The target is a peptidase S24/S26A/S26B/S26C domain-containing protein from an Oscillospiraceae bacterium.

Target sequence: MQNNAFSMNELVPLIKEVIGEGGEFRLFPRGTSMLPLLKEGRDSVILVAPSVLKKRDICLYRRENGAYVLHRLIKWDQEGRPVFCGDNQTALEYGVPRESVVAVVSAYYRGEKRVELGAFSYRFYSFWHCVFPLRRLRFLPRRTWGLLRRLVKRKTS

Starting minibinder: QEALYLAYAILQNLRLNLDSGSSPEVLIKLLEILFRVIAKLNEEIREKLERFAEEASNMSPEEAFASLLDFAEDLLKSNGLEFEIEID

Structure prediction before any mutation:
């Protein structure tokens, strides 16, 4: 993969101008932290201005080290600050101030097909992968998944 | 070089917002941003776009807007650039 990317530090101010006027901004994220929802090279997200943040929102925010991150809001800490985690990760990120959130995702593209966050397929994914108890099932070892599949097959056959 | 990637990203988002039916204020903001970004490119590219914008002032607003988008996209693509935007 060739790295022809530019700094998010130059892009984010422009994103803020667009979404501040009520517009949308399409961003093509890189990395694997939002798998299986977002695959680099295939998928992109539509960013809009943040309002009242809700659980399971996907947010673009800036860390203290200057890096920009696109992760999911899991819960709130005792001080009311959002707690984030990538869909493909298990570690929770604490200590992110609300004001560090630049944008929220309102829709995404699976390839060239726009998917609204109200769609049933996303709502099913969001429930399965983002509700904490069910999230743990995704990270079980492979042999455990094999056992679970066999149990489901016996029940339905 | 970064300016070229940025300009192309803004152009893609201008078309997105046009296709989405965003308000004229959003479209004007995106166009303003596009011109600010390309003003930092080399003088030749900036001059070509400014000349086209002057010619477009003699068109209907709808024709001028569509023509400007097509012209800007073609001009930036002629520099052989395709890209994806990186975040951490």
């Amino acid at each position: 993969m060739q790295n022809n990317a530019f700094s998010m530090n130059e892009l984010v101010p422009l994103i803020k101008e667009v979404i501040g006027e009520g517009g949308e901004f399409r961003l093509f994220p890189r990395g694997t932290s939002m798998l299986p929802l977002l695959k680099e090279g295939r998928d992109s997200v539509i960013l809009v201005a943040p309002s009242v943040l809700k659980k399971r929102d996907i947010c673009l925010y800036r860390r203290e080290n200057g890096a920009y991150v696109l992760h999911r809001l899991i819960k709130w800490d005792q001080e009311g600050r959002p707690v984030f985690c990538g869909d493909n990760q298990t570690a929770l990120e604490y200590g992110v101030p609300r004001e560090s959130v630049v944008a929220v995702v309102s829709a995404y593209y699976r390839g060239e097909k726009r998917v609204e966050l109200g769609a049933f397929s996303y709502r099913f994914y969001s429930f399965w992968h983002c509700v904490f108890p069910l999230r743990r099932l995704r990270f079980l070892p492979r042999r455990t998944w094999g056992l679970l599949r066999r149990l489901v097959k016996r029940k339905t056959s | 070089q970064e300016a070229l990637y940025l300009a192309y990203a803004i152009l893609q988002n201008l078309r997105l917002n046009l296709d989405s039916g965003s308000s004229p204020e959003v479209l004007i903001k995106l166009l303003e941003i596009l011109f600010r970004v390309i003003a930092k490119l080399n003088e030749e590219i900036r001059e070509k776009l400014e000349r086209f914008a002057e010619e477009a002032s003699n068109m209907s607003p709808e024709e001028a807007f569509a023509s400007l988008l097509d012209f800007a996209e073609d001009l930036l693509k002629s520099n052989g650039l395709e890209f994806e935007i990186e975040i951490d």

Every structure and binding outcome here is predicted, and none has been measured.

## Variant 1

Could N13F boost the binder's predicted affinity?

Result: No, it likely reduces binding sharply. N13, in binder helix 1, lies against target F25 and R26 and hydrogen-bonds to the R26 backbone. Phenylalanine is bulkier and cannot make that side-chain bond, which may explain why no reliable pose emerges.

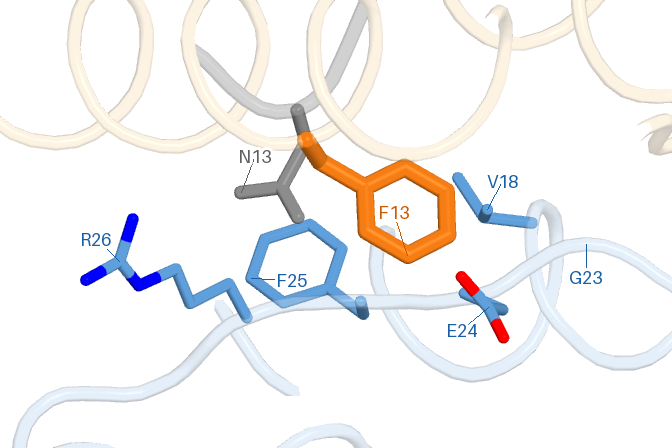
N13F overlaid on the parent's pose near target F25 and R26, with the old side chain gray, the new one orange and target residues blue. Only one of the repeated predictions is pictured each time, with dashes for its possible hydrogen bonds; the text goes by what most predictions agree on, which may be fewer bonds.

## Variant 2

If the N17D variant were built, would it be expected to beat the parent sequence?

Result: Probably not; it would fall far short. N17, also in helix 1, hydrogen-bonds to the backbone of target E24. Aspartate lacks the amide donor and brings negative charge toward a glutamate, both plausible reasons why the binder cannot be placed with confidence.

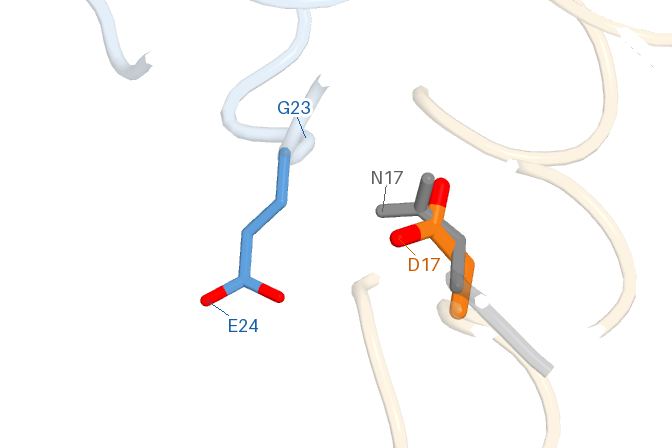
N17D overlaid on the parent's pose near target G23 and E24.

## Variant 3

Is S22K a predicted gain, a loss, or neutral for binding?

Result: Gain. Binder loop residue S22 has no lasting contact, whereas the longer, positive lysine reaches target E24 and forms a salt bridge, the likely benefit. S22K enters the parent sequence.

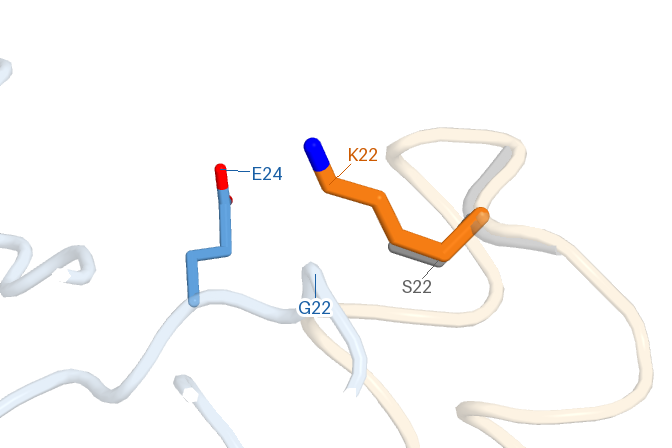
S22K near target G22 and E24.

## Variant 4

Would you rate Y5F, A9N and K22R together as positive, negative or null for affinity?

Result: Strongly negative, most likely. Y5 and A9 in helix 1 have no steady contacts to lose, and arginine keeps the charge K22 offers target E24. Yet no dependable pose results. The contacts do not explain this, and no single substitution can be blamed.

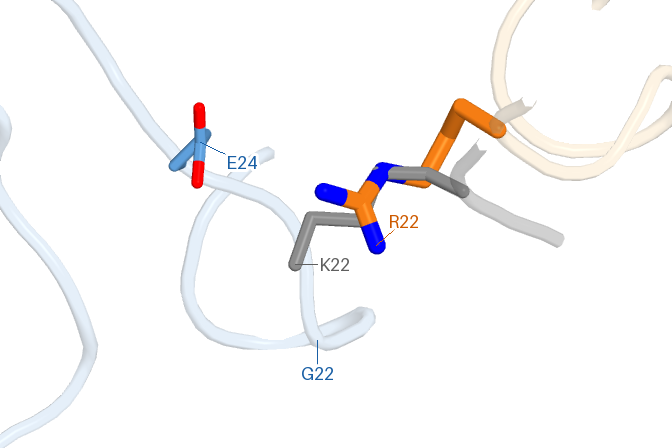
K22R overlaid on the parent's pose near target G22 and E24.

## Variant 5

Hypothetically, would S20R make this binder worse or better?

Result: Much worse, by prediction. S20 in helix 1 hydrogen-bonds to target E24. Arginine could in principle pair with that glutamate, but in this parent sequence it yields no trustworthy pose, leaving the cause unclear.

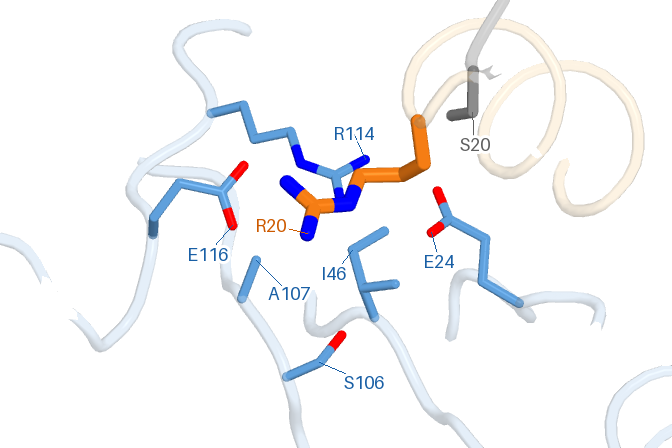
S20R overlaid on the parent's pose near target E24, R114 and E116.

## Variant 6

Could L6I, I87Y and D88N together strengthen predicted binding?

Result: Yes, they likely do. In helix 1, L6 rests on target F6, L11 and L14, while I6 rests on target E10 instead. Binder positions 87 and 88, at the C-terminus, make no steady contact before or after. The source of the gain is unresolved, and all three are carried forward.

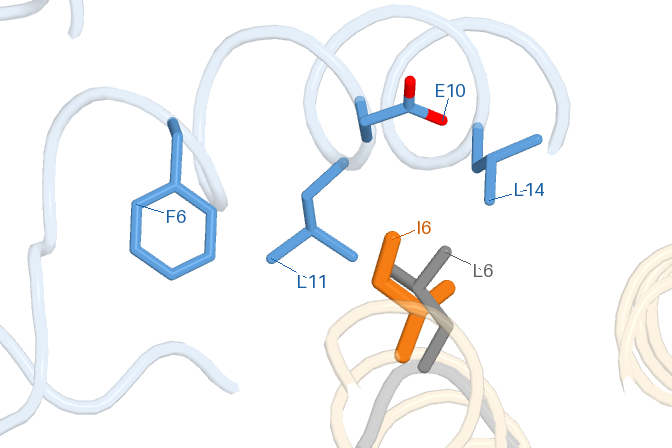
L6I near target F6, E10, L11 and L14.

## Variant 7

Would a variant with A9V, E25G and K29D be expected to outdo the parent sequence?

Result: Probably not; it would fall far behind, with no credible pose. Binder A9 has no stable contact, and E25 in helix 2 only grazes target E21. K29 lies against target E17 and E21 and salt-bridges to E17. Aspartate there could repel both, and glycine could loosen the helix, but the effects cannot be separated.

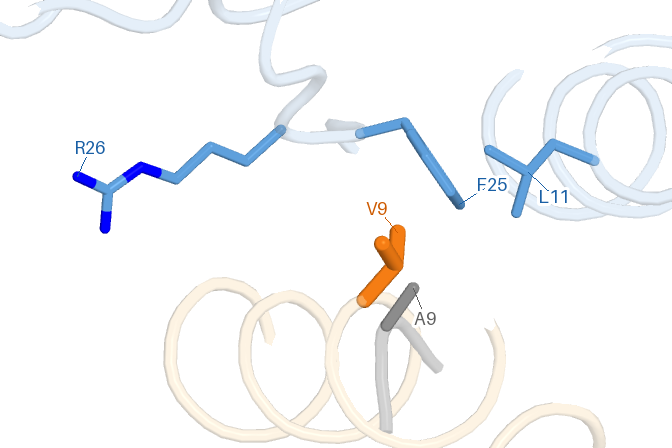
A9V near target L11, F25 and R26.

## Variant 8

Does K29I count as a predicted gain, a loss, or neutral?

Result: Loss. Isoleucine still touches target E17 and E21 but gives up lysine's salt bridge to E17. Packing alone seems a poor replacement for positive charge on this acidic stretch of helix.

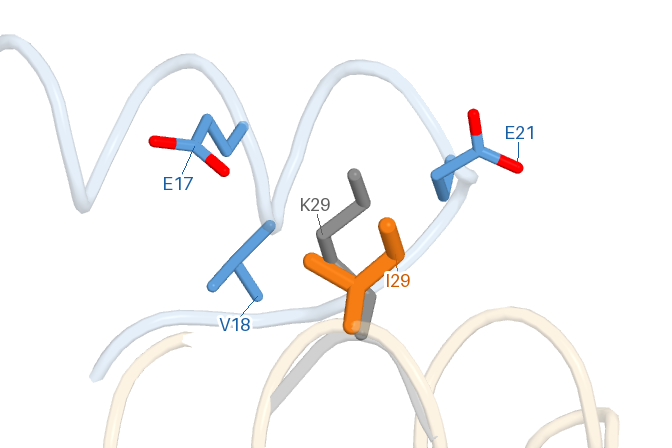
K29I near target E17, V18 and E21.

## Variant 9

In the current parent sequence, is S20R positive, negative or null for affinity?

Result: Positive, most likely. S20 now only brushes target E24 and R114. Arginine salt-bridges to target E24 and E116, which apparently outweighs lying against the like-charged target R114. The pose shifts, and binder N13 stops packing against target R26.

S20R is kept. Only L6I, I87Y and D88N distinguish this from variant 5, so the same substitution can fare very differently in another background.

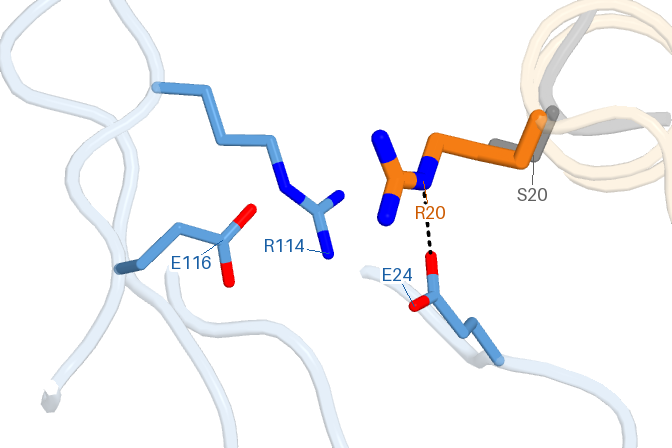
S20R near target E24, R114 and E116.

## Variant 10

In principle, would I33S leave binding worse or better?

Result: Worse, as modelled. I33 in helix 2 covers target L14 and E17, while the small, polar serine reaches only L14. The binder shifts and picks up contacts elsewhere, but loses the salt bridge from K29 to target E17 and the packing of I10 on target F25. Isoleucine's bulk may help seat the whole interface.

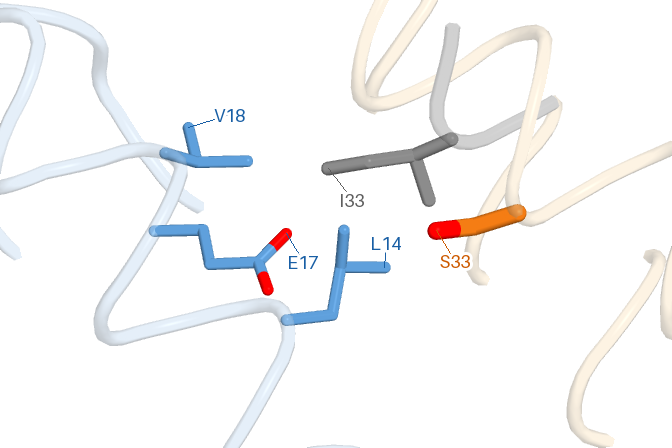
I33S near target L14, E17 and V18.

## Variant 11

Could E86L raise the predicted affinity?

Result: No, binding likely stays about level. E86 in helix 4 has no steady contact, and leucine merely skims target S7, probably too little to matter. The parent sequence is unchanged.

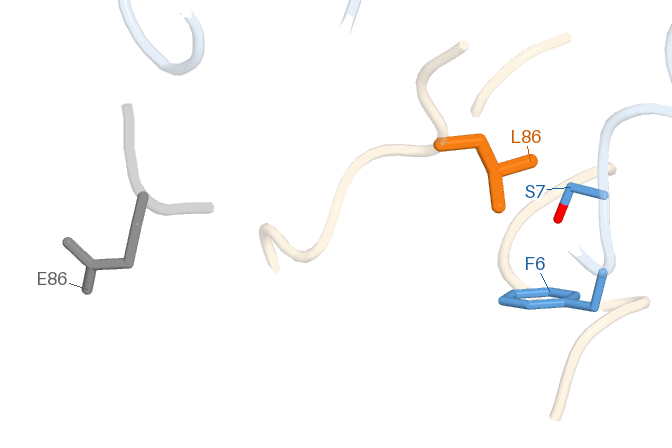
E86L near target F6 and S7, with the old binder overlaid on the new pose.

## Variant 12

Assuming R20T were made, would it be expected to surpass the parent sequence?

Result: Probably not; it would trail badly, with no well-defined pose. Short, uncharged threonine cannot replace arginine's salt bridges to target E24 and E116. That may be only part of the reason, since earlier parents adopt a pose with serine here.

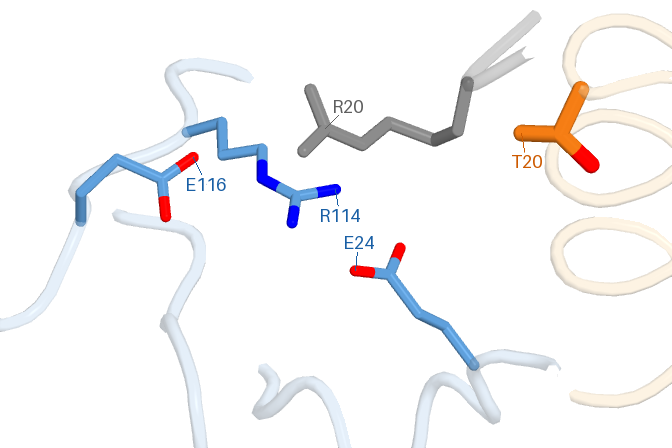
R20T near target E24, R114 and E116.

## Variant 13

Is the combination of E25R, I33S and E86L a predicted gain, a loss, or neutral?

Result: Loss. Binder R25 adds a salt bridge to its contact with target E21, and L86 makes no steady contact. As in variant 10, S33 loses target E17, the pose moves and binder K29 loses its salt bridge. I33S is the likely cause, since it is unfavorable alone.

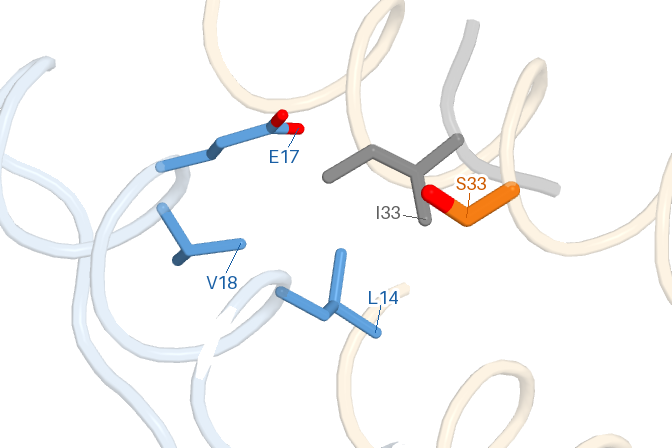
I33S near target L14, E17 and V18.

## Variant 14

How would you rate A39G, K48Q and E86L together for affinity: positive, negative or null?

Result: Positive, most likely. These positions, in binder helices 2, 3 and 4 respectively, have no steady target contact before or after. The pose shifts, but the contacts offer no explanation. E86L alone is about neutral, suggesting that one or both of the others contribute. All three join the parent sequence.

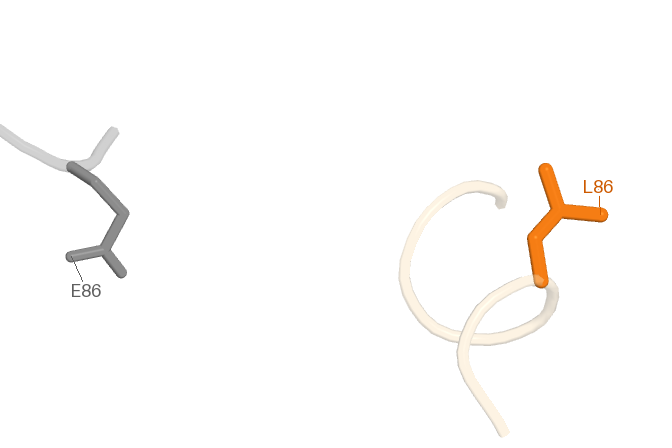
E86L with the old binder overlaid on the new pose and no target residue close enough to draw.

## Variant 15

Hypothetically, would E25R, K29I and E63K make the binder worse or better?

Result: Worse, according to the prediction. R25 has only a glancing contact with target E21, where E25 packed against it. Binder position 63 in helix 4 stays off the interface. I29 touches target E17 and E21 but forfeits the salt bridge to E17, a likely contributor given variant 8.

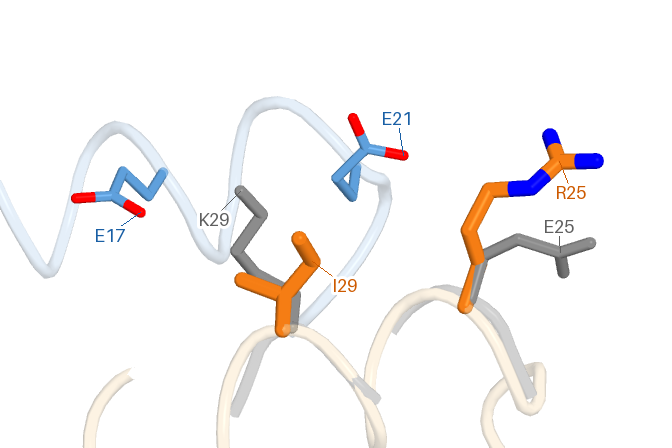
K29I and E25R near target E17 and E21.

## Variant 16

Could K29I, R36E and E62K together improve predicted binding?

Result: No, they likely reduce it. K29 and R36 in helix 2 both salt-bridge to target E17. I29 keeps only packing, while E36 and the helix 4 residue K62 make no steady contact. The binder shifts, and its tail meets target F28, G41 and R42, which apparently fails to make up for leaving E17 unpaired.

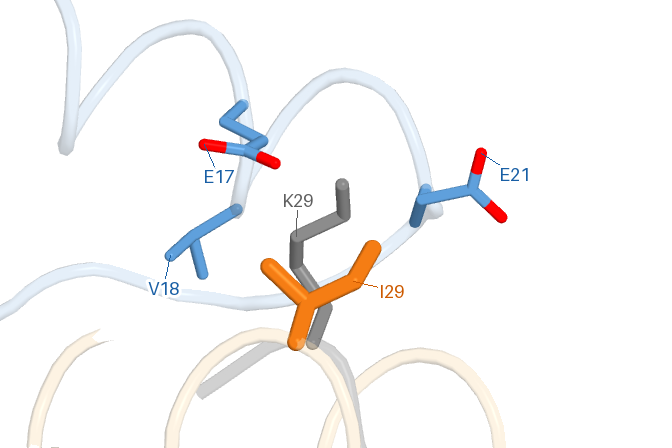
K29I near target E17, V18 and E21.

## What the predictions favor

The best design overall is variant 14, which carries L6I, S20R, S22K, A39G, K48Q, E86L, I87Y and D88N. It has a confidently modelled interface and is predicted to bind far better than the start.

Final sequence: QEALYIAYAILQNLRLNLDRGKSPEVLIKLLEILFRVIGKLNEEIREQLERFAEEASNMSPEEAFASLLDFAEDLLKSNGLEFEILYN

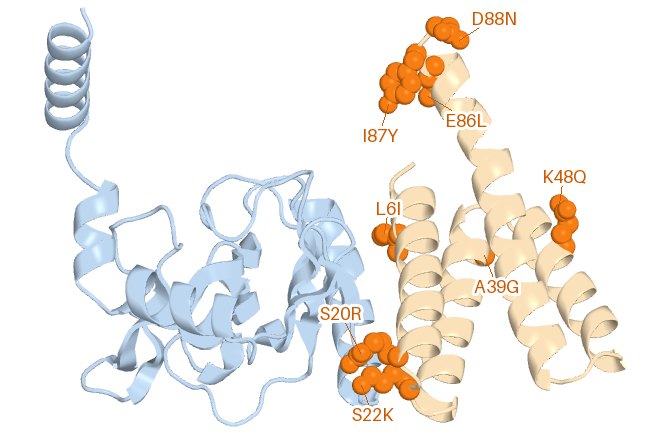
The final complex, with the target pale blue, the binder pale orange and side chains that differ from the start as orange spheres.

The predictions favor positive charges facing the target's glutamates. Binder K29 and R36 pair with target E17. Near target E24, binder R20 supplies the final salt bridge while K22 packs alongside, although the benefit of R20 depends on the surrounding sequence.

They also favor asparagines at binder positions 13 and 17, which hydrogen-bond to the backbone of target R26 and E24 respectively. Nonpolar side chains complete the modelled interface: binder I10 on target L14 and F25, V26 on target E21 through G23, L30 on target V18, and I33 on target L14 and E17. Of these, only I33 is tested by substitution.

The changes to avoid in the binder, by these predictions, are a bulky ring at 13, an acid at 17, threonine in place of R20, loss of the positive charge at 29 and a small polar residue at 33.